Tuning a two-helix minibinder against a mannitol-specific enzyme IIA

The starting design is a 67-residue minibinder that lays two helices against its target, the mannitol-specific phosphotransferase enzyme IIA component from Actinomycetes.

Target sequence, possibly one domain of the protein: MSDSRDGLLAERAVRFGVHATDRYDAVRQCGELLVEVGAVAEEYVPSMRDREDEISTYIGAGVAIPHSTAAGKKYVRRDALAVLVLAEPVDWGEDQQVSLCVAIAALGDRHLDILAELAEVLMDPERAEQLHQAKTANEVIRLLQPAGKAENV

Starting design: QEFDFDQAYRRAQRILRVYQRIERRERRARRRGNRRERRRLQNLLKFLRDILAAFKRELRKQRRRQQ

A model of the two together, with the target as the first chain:
């Protein structure tokens, strides 16, 4: 829980104009950003690819949610998100195109709160469109946070 | 060092409530013939079902460990 800029999604964890050659490159860049912000150890990154190989992390609406296998959770240091806004849609297989990656690092079962909140954002077509049209890190952060803070302190 | 079943249950119930809200919207989209919106919502529903199934398996493992 965070009361500051170091909450689940910091401005430095949002990247725009990201070029990825395929979904695995996008997943790798997501993991590297989670490492960069101190949320996971480097060993988390290959576990994210392993997870994508098990079952795609495509959630719908042009969004993927890269995260680790169960075994990779031991490499999580704190709850955090990282967001890549892709410059061009990336083929995620099965005619699925992804333009936004929301990478997740979460301790224990706390990821369930994150996923519920993301699903609430995406169920509303206006909020989903606003997320895809966001031009600044602050817009992304506001759209992905619940209305009142959760997980503080 | 005891697993917090109450917290886990509350989190699962939250996901189920979100699922039910999306399910109602999906049924509305189906009745109105809005295929794009229906597909969009069906992807979210599938995602939430997969999460709940995985979480249910984890809860069963934790209950077997609890004495």
């Amino acid at each position: 829980m965070s009361d500051s800029r170091d909450g689940l999604l910091a401005e430095r964890a949002v990247r725009f104009g990201v070029h990825a050659t395929d979904r695995y490159d996008a997943v790798r860049q997501c993991g590297e950003l989670l490492v960069e912000v101190g949320a996971v150890a480097e060993e988390y990154v290959p576990s994210m690819r392993d997870r994508e190989d098990e079952i795609s992390t495509y959630i719908g609406a042009g969004v993927a949610i890269p995260h680790s296998t169960a075994a990779g959770k031991k490499y999580v240091r704190r709850d955090a998100l990282a967001v890549l806004v892709l410059a061009e849609p990336v083929d995620w297989g099965e005619d699925q195109q992804v333009s936004l990656c929301v990478a997740i690092a979460a301790l224990g079962d706390r990821h369930l709160d994150i996923l519920a909140e993301l699903a609430e954002v995406l169920m509303d077509p206006e909020r989903a469109e606003q997320l895809h049209q966001a031009k600044t890190a602050n817009e992304v952060i506001r759209l992905l946070q619940p209305a009142g803070k959760a997980e503080n302190v | 060092q005891e697993f917090d079943f109450d917290q886990a249950y509350r989190r699962a119930q939250r996901i189920l409530r979100v699922y039910q809200r999306i399910e109602r919207r999906e049924r509305r989209a189906r009745r109105r013939g809005n295929r794009r919106e229906r597909r969009r919502l069906q992807n979210l529903l599938k995602f939430l079902r997969d999460i709940l199934a995985a979480f249910k398996r984890e809860l069963r493992k934790q209950r077997r460990r609890q004495q």

The binder's first helix follows a target helix, pairing R11, R14 and R21 with the target's acidic D109, D113, E117 and E120. Its second helix bridges that target helix and a loop around target I59. Nonpolar side chains from the binder cover target L112, L115, A119 and M123.

All structures and binding outcomes here are computed, not measured. Each trial mutates the template, meaning the best design so far, and mutations are always in the binder.

Q: Trial 1 makes N43→L in the second helix, where the asparagine rests against target G60. Would this variant be predicted to lose grip on the target?

A: Yes, its modelled grip loosens, and the template stays. Leucine still meets target G60, but binder L44 loses target I59 and binder R14 loses its salt bridge to target D113, despite some new packing elsewhere. A bulkier nonpolar group beside the loop may shift how the binder sits.

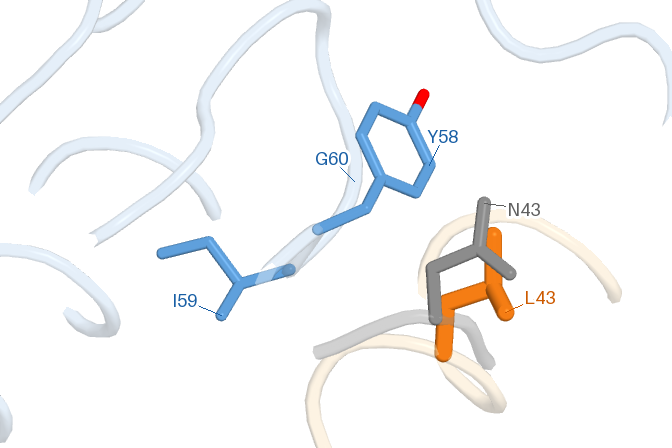
N43→L is shown with the old side chain in gray, the new one in orange and target Y58, I59 and G60 in blue. Dashes in these pictures mark polar contacts in a single prediction; the discussion ignores those that don't recur across predictions.

Q: Trial 2 makes I15→L in the first helix, where the isoleucine touches target L112. Might this variant be expected to bind more poorly?

A: No; it should bind better, and it becomes the template. Leucine contacts target L115 and A116 instead. Moving the branch point one carbon outward probably suits this nonpolar face of the target helix.

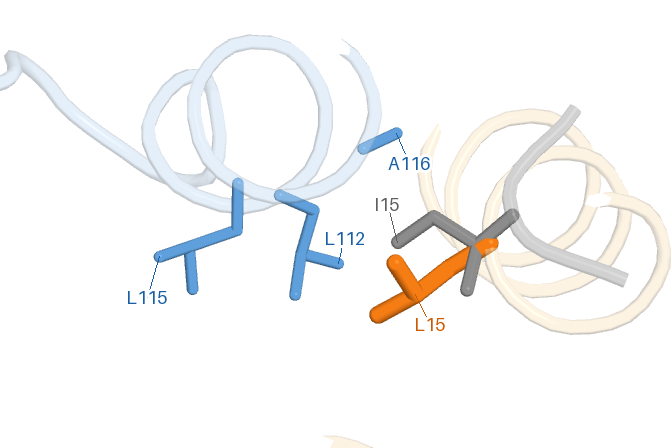
I15→L is shown with target L112, L115 and A116.

Q: Trial 3 combines L44→F, L48→M and D50→Q in the second helix. L44 sits against target I59, L122 and M123, L48 against target A119, and D50 against target I55. Suppose all three are present: is this predicted to be a poorer binder?

A: Yes, a far poorer one in the prediction, so none is kept. The new residues retain those partners, and F44 adds target A61. The contacts do not explain the drop, though the ring may crowd the space between loop and helix.

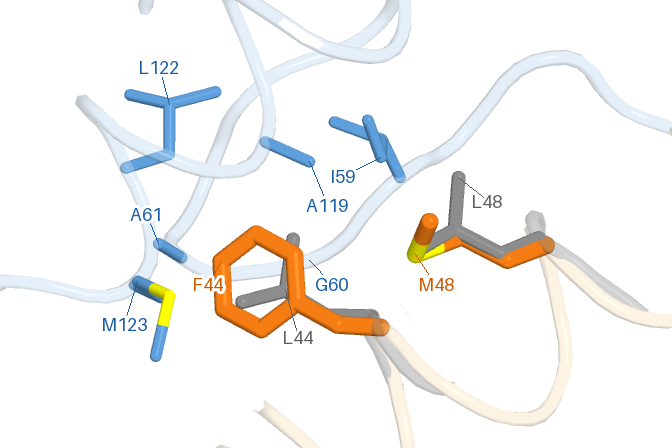
L44→F and L48→M are shown with target I59, A61, A119, L122 and M123.

Q: Trial 4 makes F47→Q in the second helix, replacing a ring that lies against target T57, I59, I65 and L115. Would predicted binding suffer?

A: Yes, predicted binding suffers badly, and the template stands. Glutamine hydrogen-bonds to the backbone of target Y58 and touches Y58 and I59, but gives up the ring's other partners. In this setting, the polar bond apparently cannot repay the lost nonpolar packing.

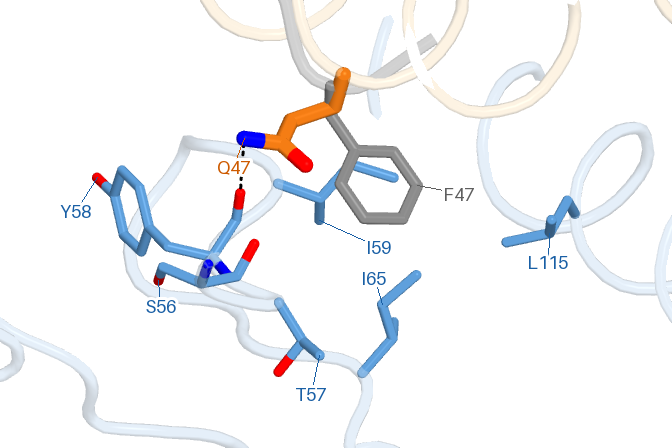
F47→Q is shown with target T57, Y58, I59, I65 and L115.

Q: Trial 5 combines R40→N, N43→A and K46→R in the second helix. R40 touches target A61 and P125 and hydrogen-bonds to the backbone of target L122 and M123. N43 grazes target Y58 through G60, and K46 has no lasting contact. Would this variant lose grip in the model?

A: No, its modelled grip tightens, and all three mutations enter the template. N40 hydrogen-bonds to the backbone of target A61, and binder L41 gains target M123. A43 only grazes the loop, and R46 finds no steady partner. Shorter side chains may let the helix settle, but no single mutation can be credited.

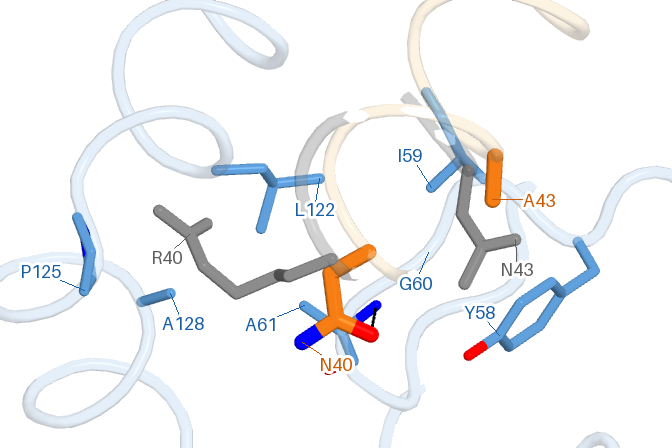
R40→N and N43→A are shown with target Y58, G60, A61, L122 and P125.

Q: Trial 6 pairs I51→L with F55→I, further along the second helix. I51 contacts target L115, and F55 covers target D109 and L112. Might poorer binding be expected?

A: Yes, poorer binding is expected, and both are dropped. L51 adds target L112, but the new isoleucine misses target D109, and binder F47 loses target T57. Losing the ring's reach is one possible cause.

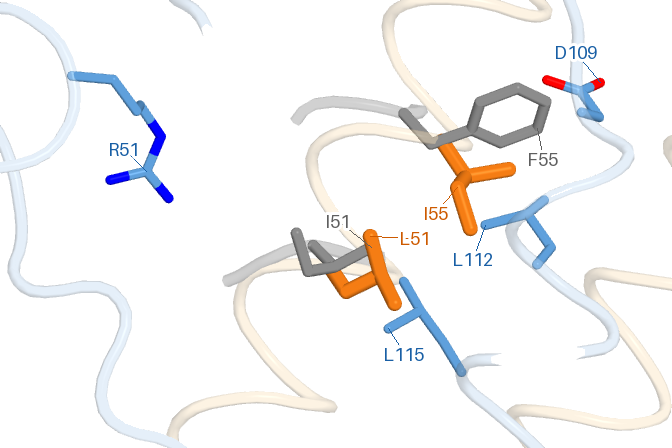
I51→L and F55→I are shown with target R51, D109, L112 and L115.

Q: Trial 7 makes D50→Y, replacing an aspartate that only brushes target I55. With tyrosine present, would this be a poorer binder by prediction?

A: No, it is predicted to be about as good as before, and the template keeps D50. Tyrosine leans on target I55 and hydrogen-bonds to target E54. These contacts may only just repay the cost of fixing a large side chain and displacing water.

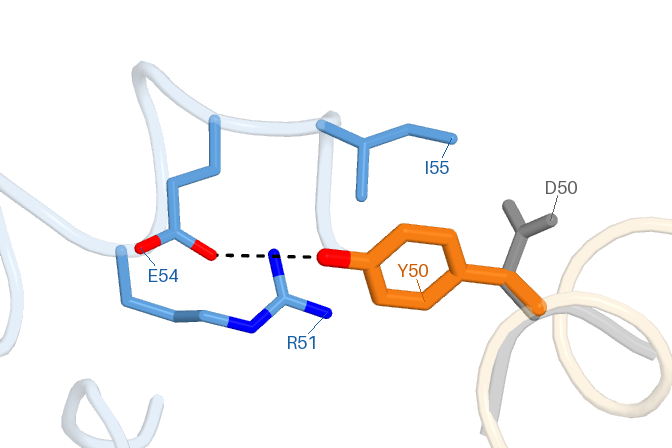
D50→Y is shown with target R51, E54 and I55.

Q: Trial 8 combines R14→I and I22→K in the first helix with F55→W in the second. R14 forms salt bridges with target D113 and E117 and touches target A116. I22 meets target M123, and F55 meets target D109 and L112. Would computed binding suffer?

A: Yes, computed binding suffers greatly, and the template is unchanged. The variant cannot be placed reliably on the target, so its contacts are unknown. Removing salt bridges, putting charge beside a methionine and enlarging a ring could each contribute.

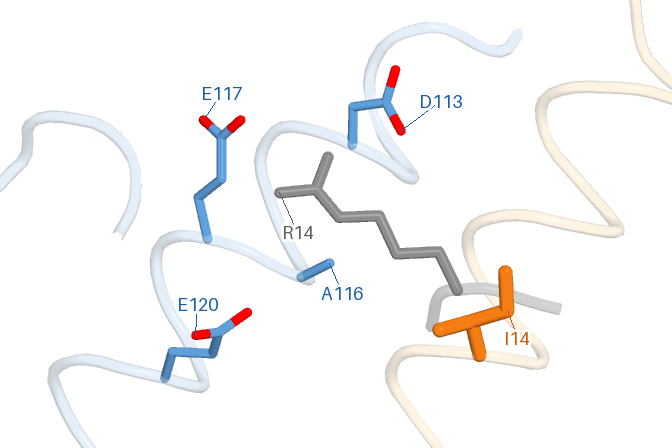
R14→I is shown with target D113, A116, E117 and E120, with the variant laid onto the template's pose.

Q: Trial 9 combines R11→K, L15→F and F47→I. R11 lies along target D109, R110, L112 and D113, forming a salt bridge with the last. L15 touches target L115 and A116, and F47 touches target T57, I59, I65 and L115. Would the predicted grip loosen?

A: Yes, the predicted grip loosens sharply, and nothing carries forward. K11 pairs with target D109 and D113, F15 moves to target L112, and I47 keeps the loop contacts. Neither F15 nor I47 reaches target L115, and binder R14 loses target D113 and A116. A poorer fit along the target helix seems likely, though the blame cannot be divided.

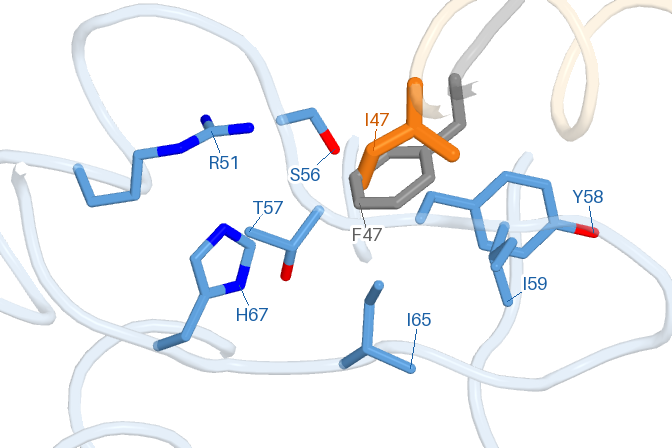
F47→I is shown with target T57, Y58, I59 and I65.

Q: Trial 10 pairs A12→Y with V18→A in the first helix. A12 scarcely reaches target L112, while V18 rests on target A116 and E120. Might this variant be expected to bind more poorly?

A: Yes, much poorer binding is expected, so the template stays. Y12 gains no real contact, and A18 merely skims target E120. Alanine may leave a gap, or tyrosine may be awkward bulk; the trial does not separate them.

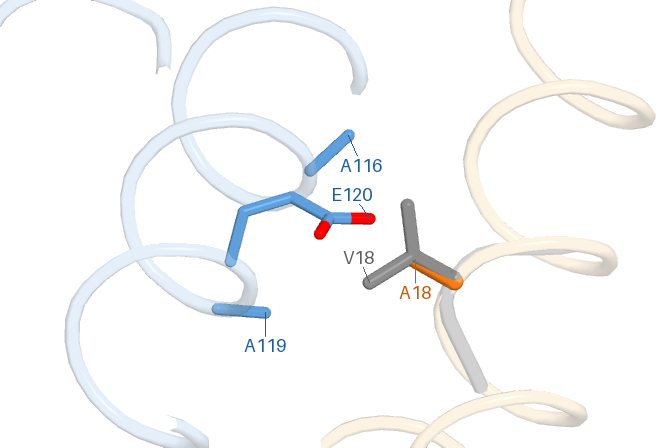
V18→A is shown with target A116, A119 and E120.

Q: Trial 11 pairs R14→K with A43→F. R14 bridges target D113 and E117, and A43 lies at the edge of target Y58 through G60. Suppose both mutations are present: is a poorer binder predicted?

A: Yes, a poorer one is predicted, and neither is kept. K14 retains target A116 and the salt bridge to E117, but loses D113. F43 presses on target Y58 and G60. Lysine's small charged tip may span two acids less well than arginine's broad one, and bulk at binder position 43 may cost something, as in trial 1.

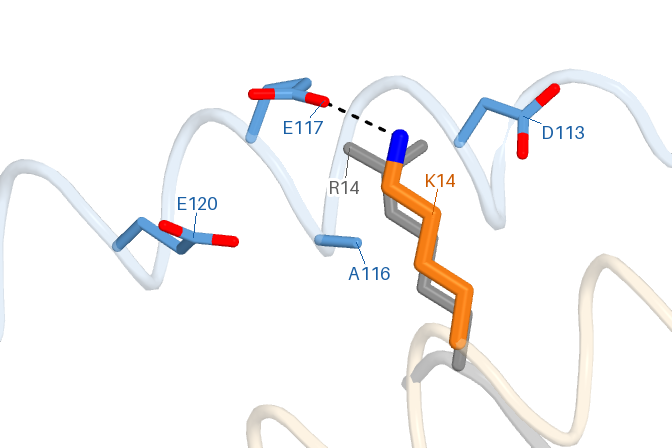
R14→K is shown with target D113, A116, E117 and E120.

Q: Trial 12 pairs A8→L, early in the first helix, with D50→Y. A8 lightly touches target D109 and L112, as D50 does target I55. If both are made, would modelled binding suffer?

A: Yes, modelled binding suffers heavily, and the template holds. L8 contacts target D109, which binder F55 loses. Y50 meets target I55 without the hydrogen bond seen before. Since D50→Y alone changes little on this template, suspicion falls on leucine displacing binder F55.

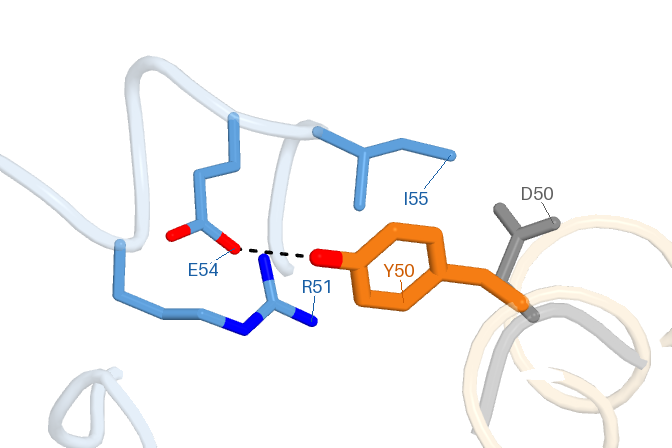
D50→Y is shown beside target R51, E54 and I55.

Q: Trial 13 pairs F47→Q with D50→Y, about a helical turn apart. F47 contacts target T57, I59, I65 and L115, and D50 grazes target I55. Would this variant be predicted to lose grip?

A: No, its predicted grip tightens, and both join the template. Q47 hydrogen-bonds to target R51 and the backbone of target S56 and Y58, while touching target T57 and I59. Y50 lies against target R51 and I55 and hydrogen-bonds to target E54. Neither mutation helps when tried alone, so tyrosine may hold target R51 where glutamine can reach it. The mutations from trial 5, absent in trial 4, could also matter.

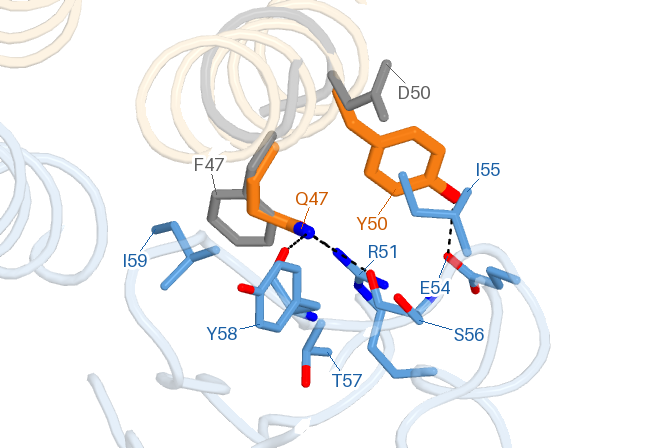
F47→Q and D50→Y are shown with target R51 and E54 through I59.

Q: Trial 14 makes D6→A near the start of the first helix, where the aspartate has no steady partner on the target. Might binding be expected to weaken?

A: No; predicted binding is similar, and the template keeps D6. Alanine makes no lasting contact either, so this position probably lies outside the interface.

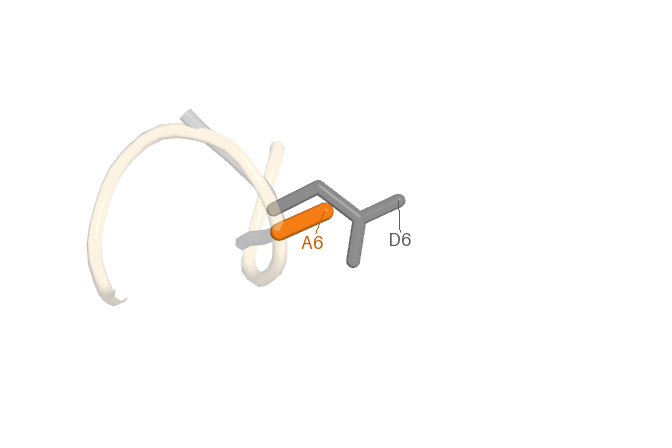
D6→A is shown with no target residue near enough to draw.

Q: Trial 15 pairs A8→F with I22→V. A8 now makes a backbone hydrogen bond to target D109, and I22 touches target M123. With both mutations present, would the model give a poorer binder?

A: Yes, a poorer one is computed, and both are set aside. V22 still meets target M123, while F8 rests on target D109 and binder F55 loses that contact. This echoes trial 12, although the smaller valine may contribute.

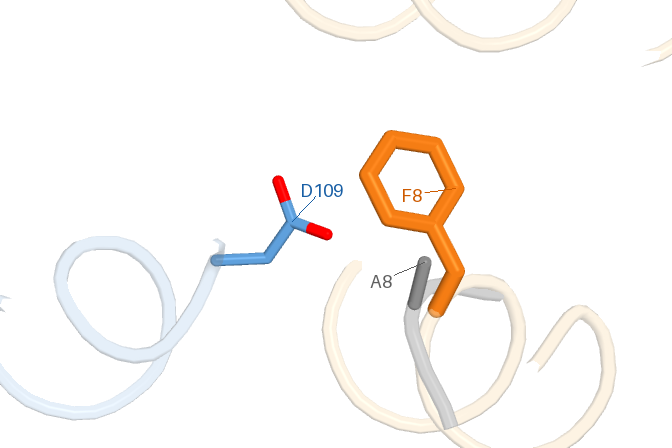
A8→F is shown with target D109.

Q: Trial 16 pairs A8→F with K61→R. A8 has its backbone bond to target D109, while K61, late in the second helix, has no regular contact. Would predicted binding suffer?

A: Yes, predicted binding suffers, and the template remains. F8 takes target D109 and L112, binder F55 loses both, and binder R11 loses its salt bridge to target D109. R61 gains no steady contact, so crowding by F8 is the likelier cause.

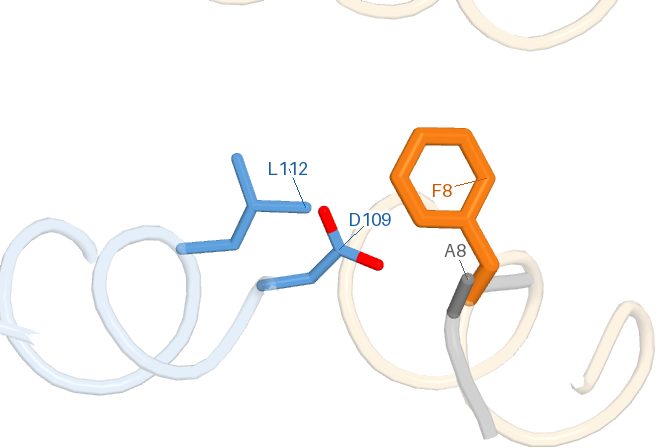
A8→F is shown with target D109 and L112.

The best design overall comes from trial 13 and carries I15→L, R40→N, N43→A, K46→R, F47→Q and D50→Y. It is predicted to bind far better than the start, with a confidently modelled interface.

Final design: QEFDFDQAYRRAQRLLRVYQRIERRERRARRRGNRRERRNLQALLRQLRYILAAFKRELRKQRRRQQ

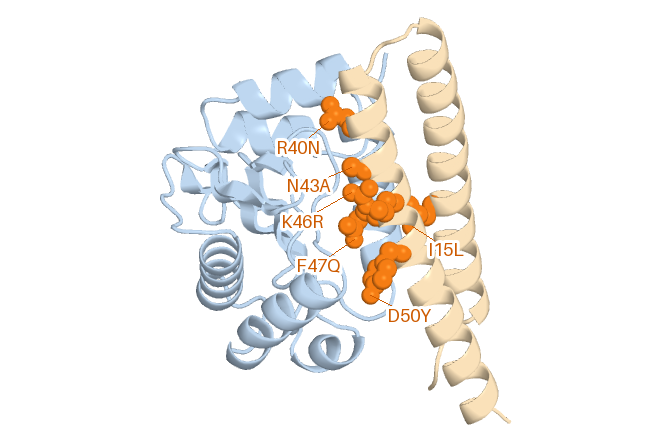
The final complex is shown with the target in pale blue, the binder in pale orange and the side chains that differ from the start as orange spheres.

Along the target helix, the predictions favor positive charge beside closely fitted nonpolar groups. Binder arginines 11, 14 and 21 meet target D109, D113, E117 and E120. Binder L15, V18, I22, L41, L44, I51 and F55 cover the surface from target L112 to M123, with leucine at 15 the only choice among these tested alone.

At the target loop, the predictions favor short side chains at binder positions 40 and 43, as in N40 and A43. They also favor binder Q47 together with Y50, reaching target R51, E54 and the loop backbone. Without that tyrosine, phenylalanine is the better supported choice at 47.

The predictions argue against bulk at binder positions 8 and 43. Variants that replace binder R14 or F55, shrink V18, or enlarge L15 or L44 also fare worse, although each of those mutations is seen only in combination with others.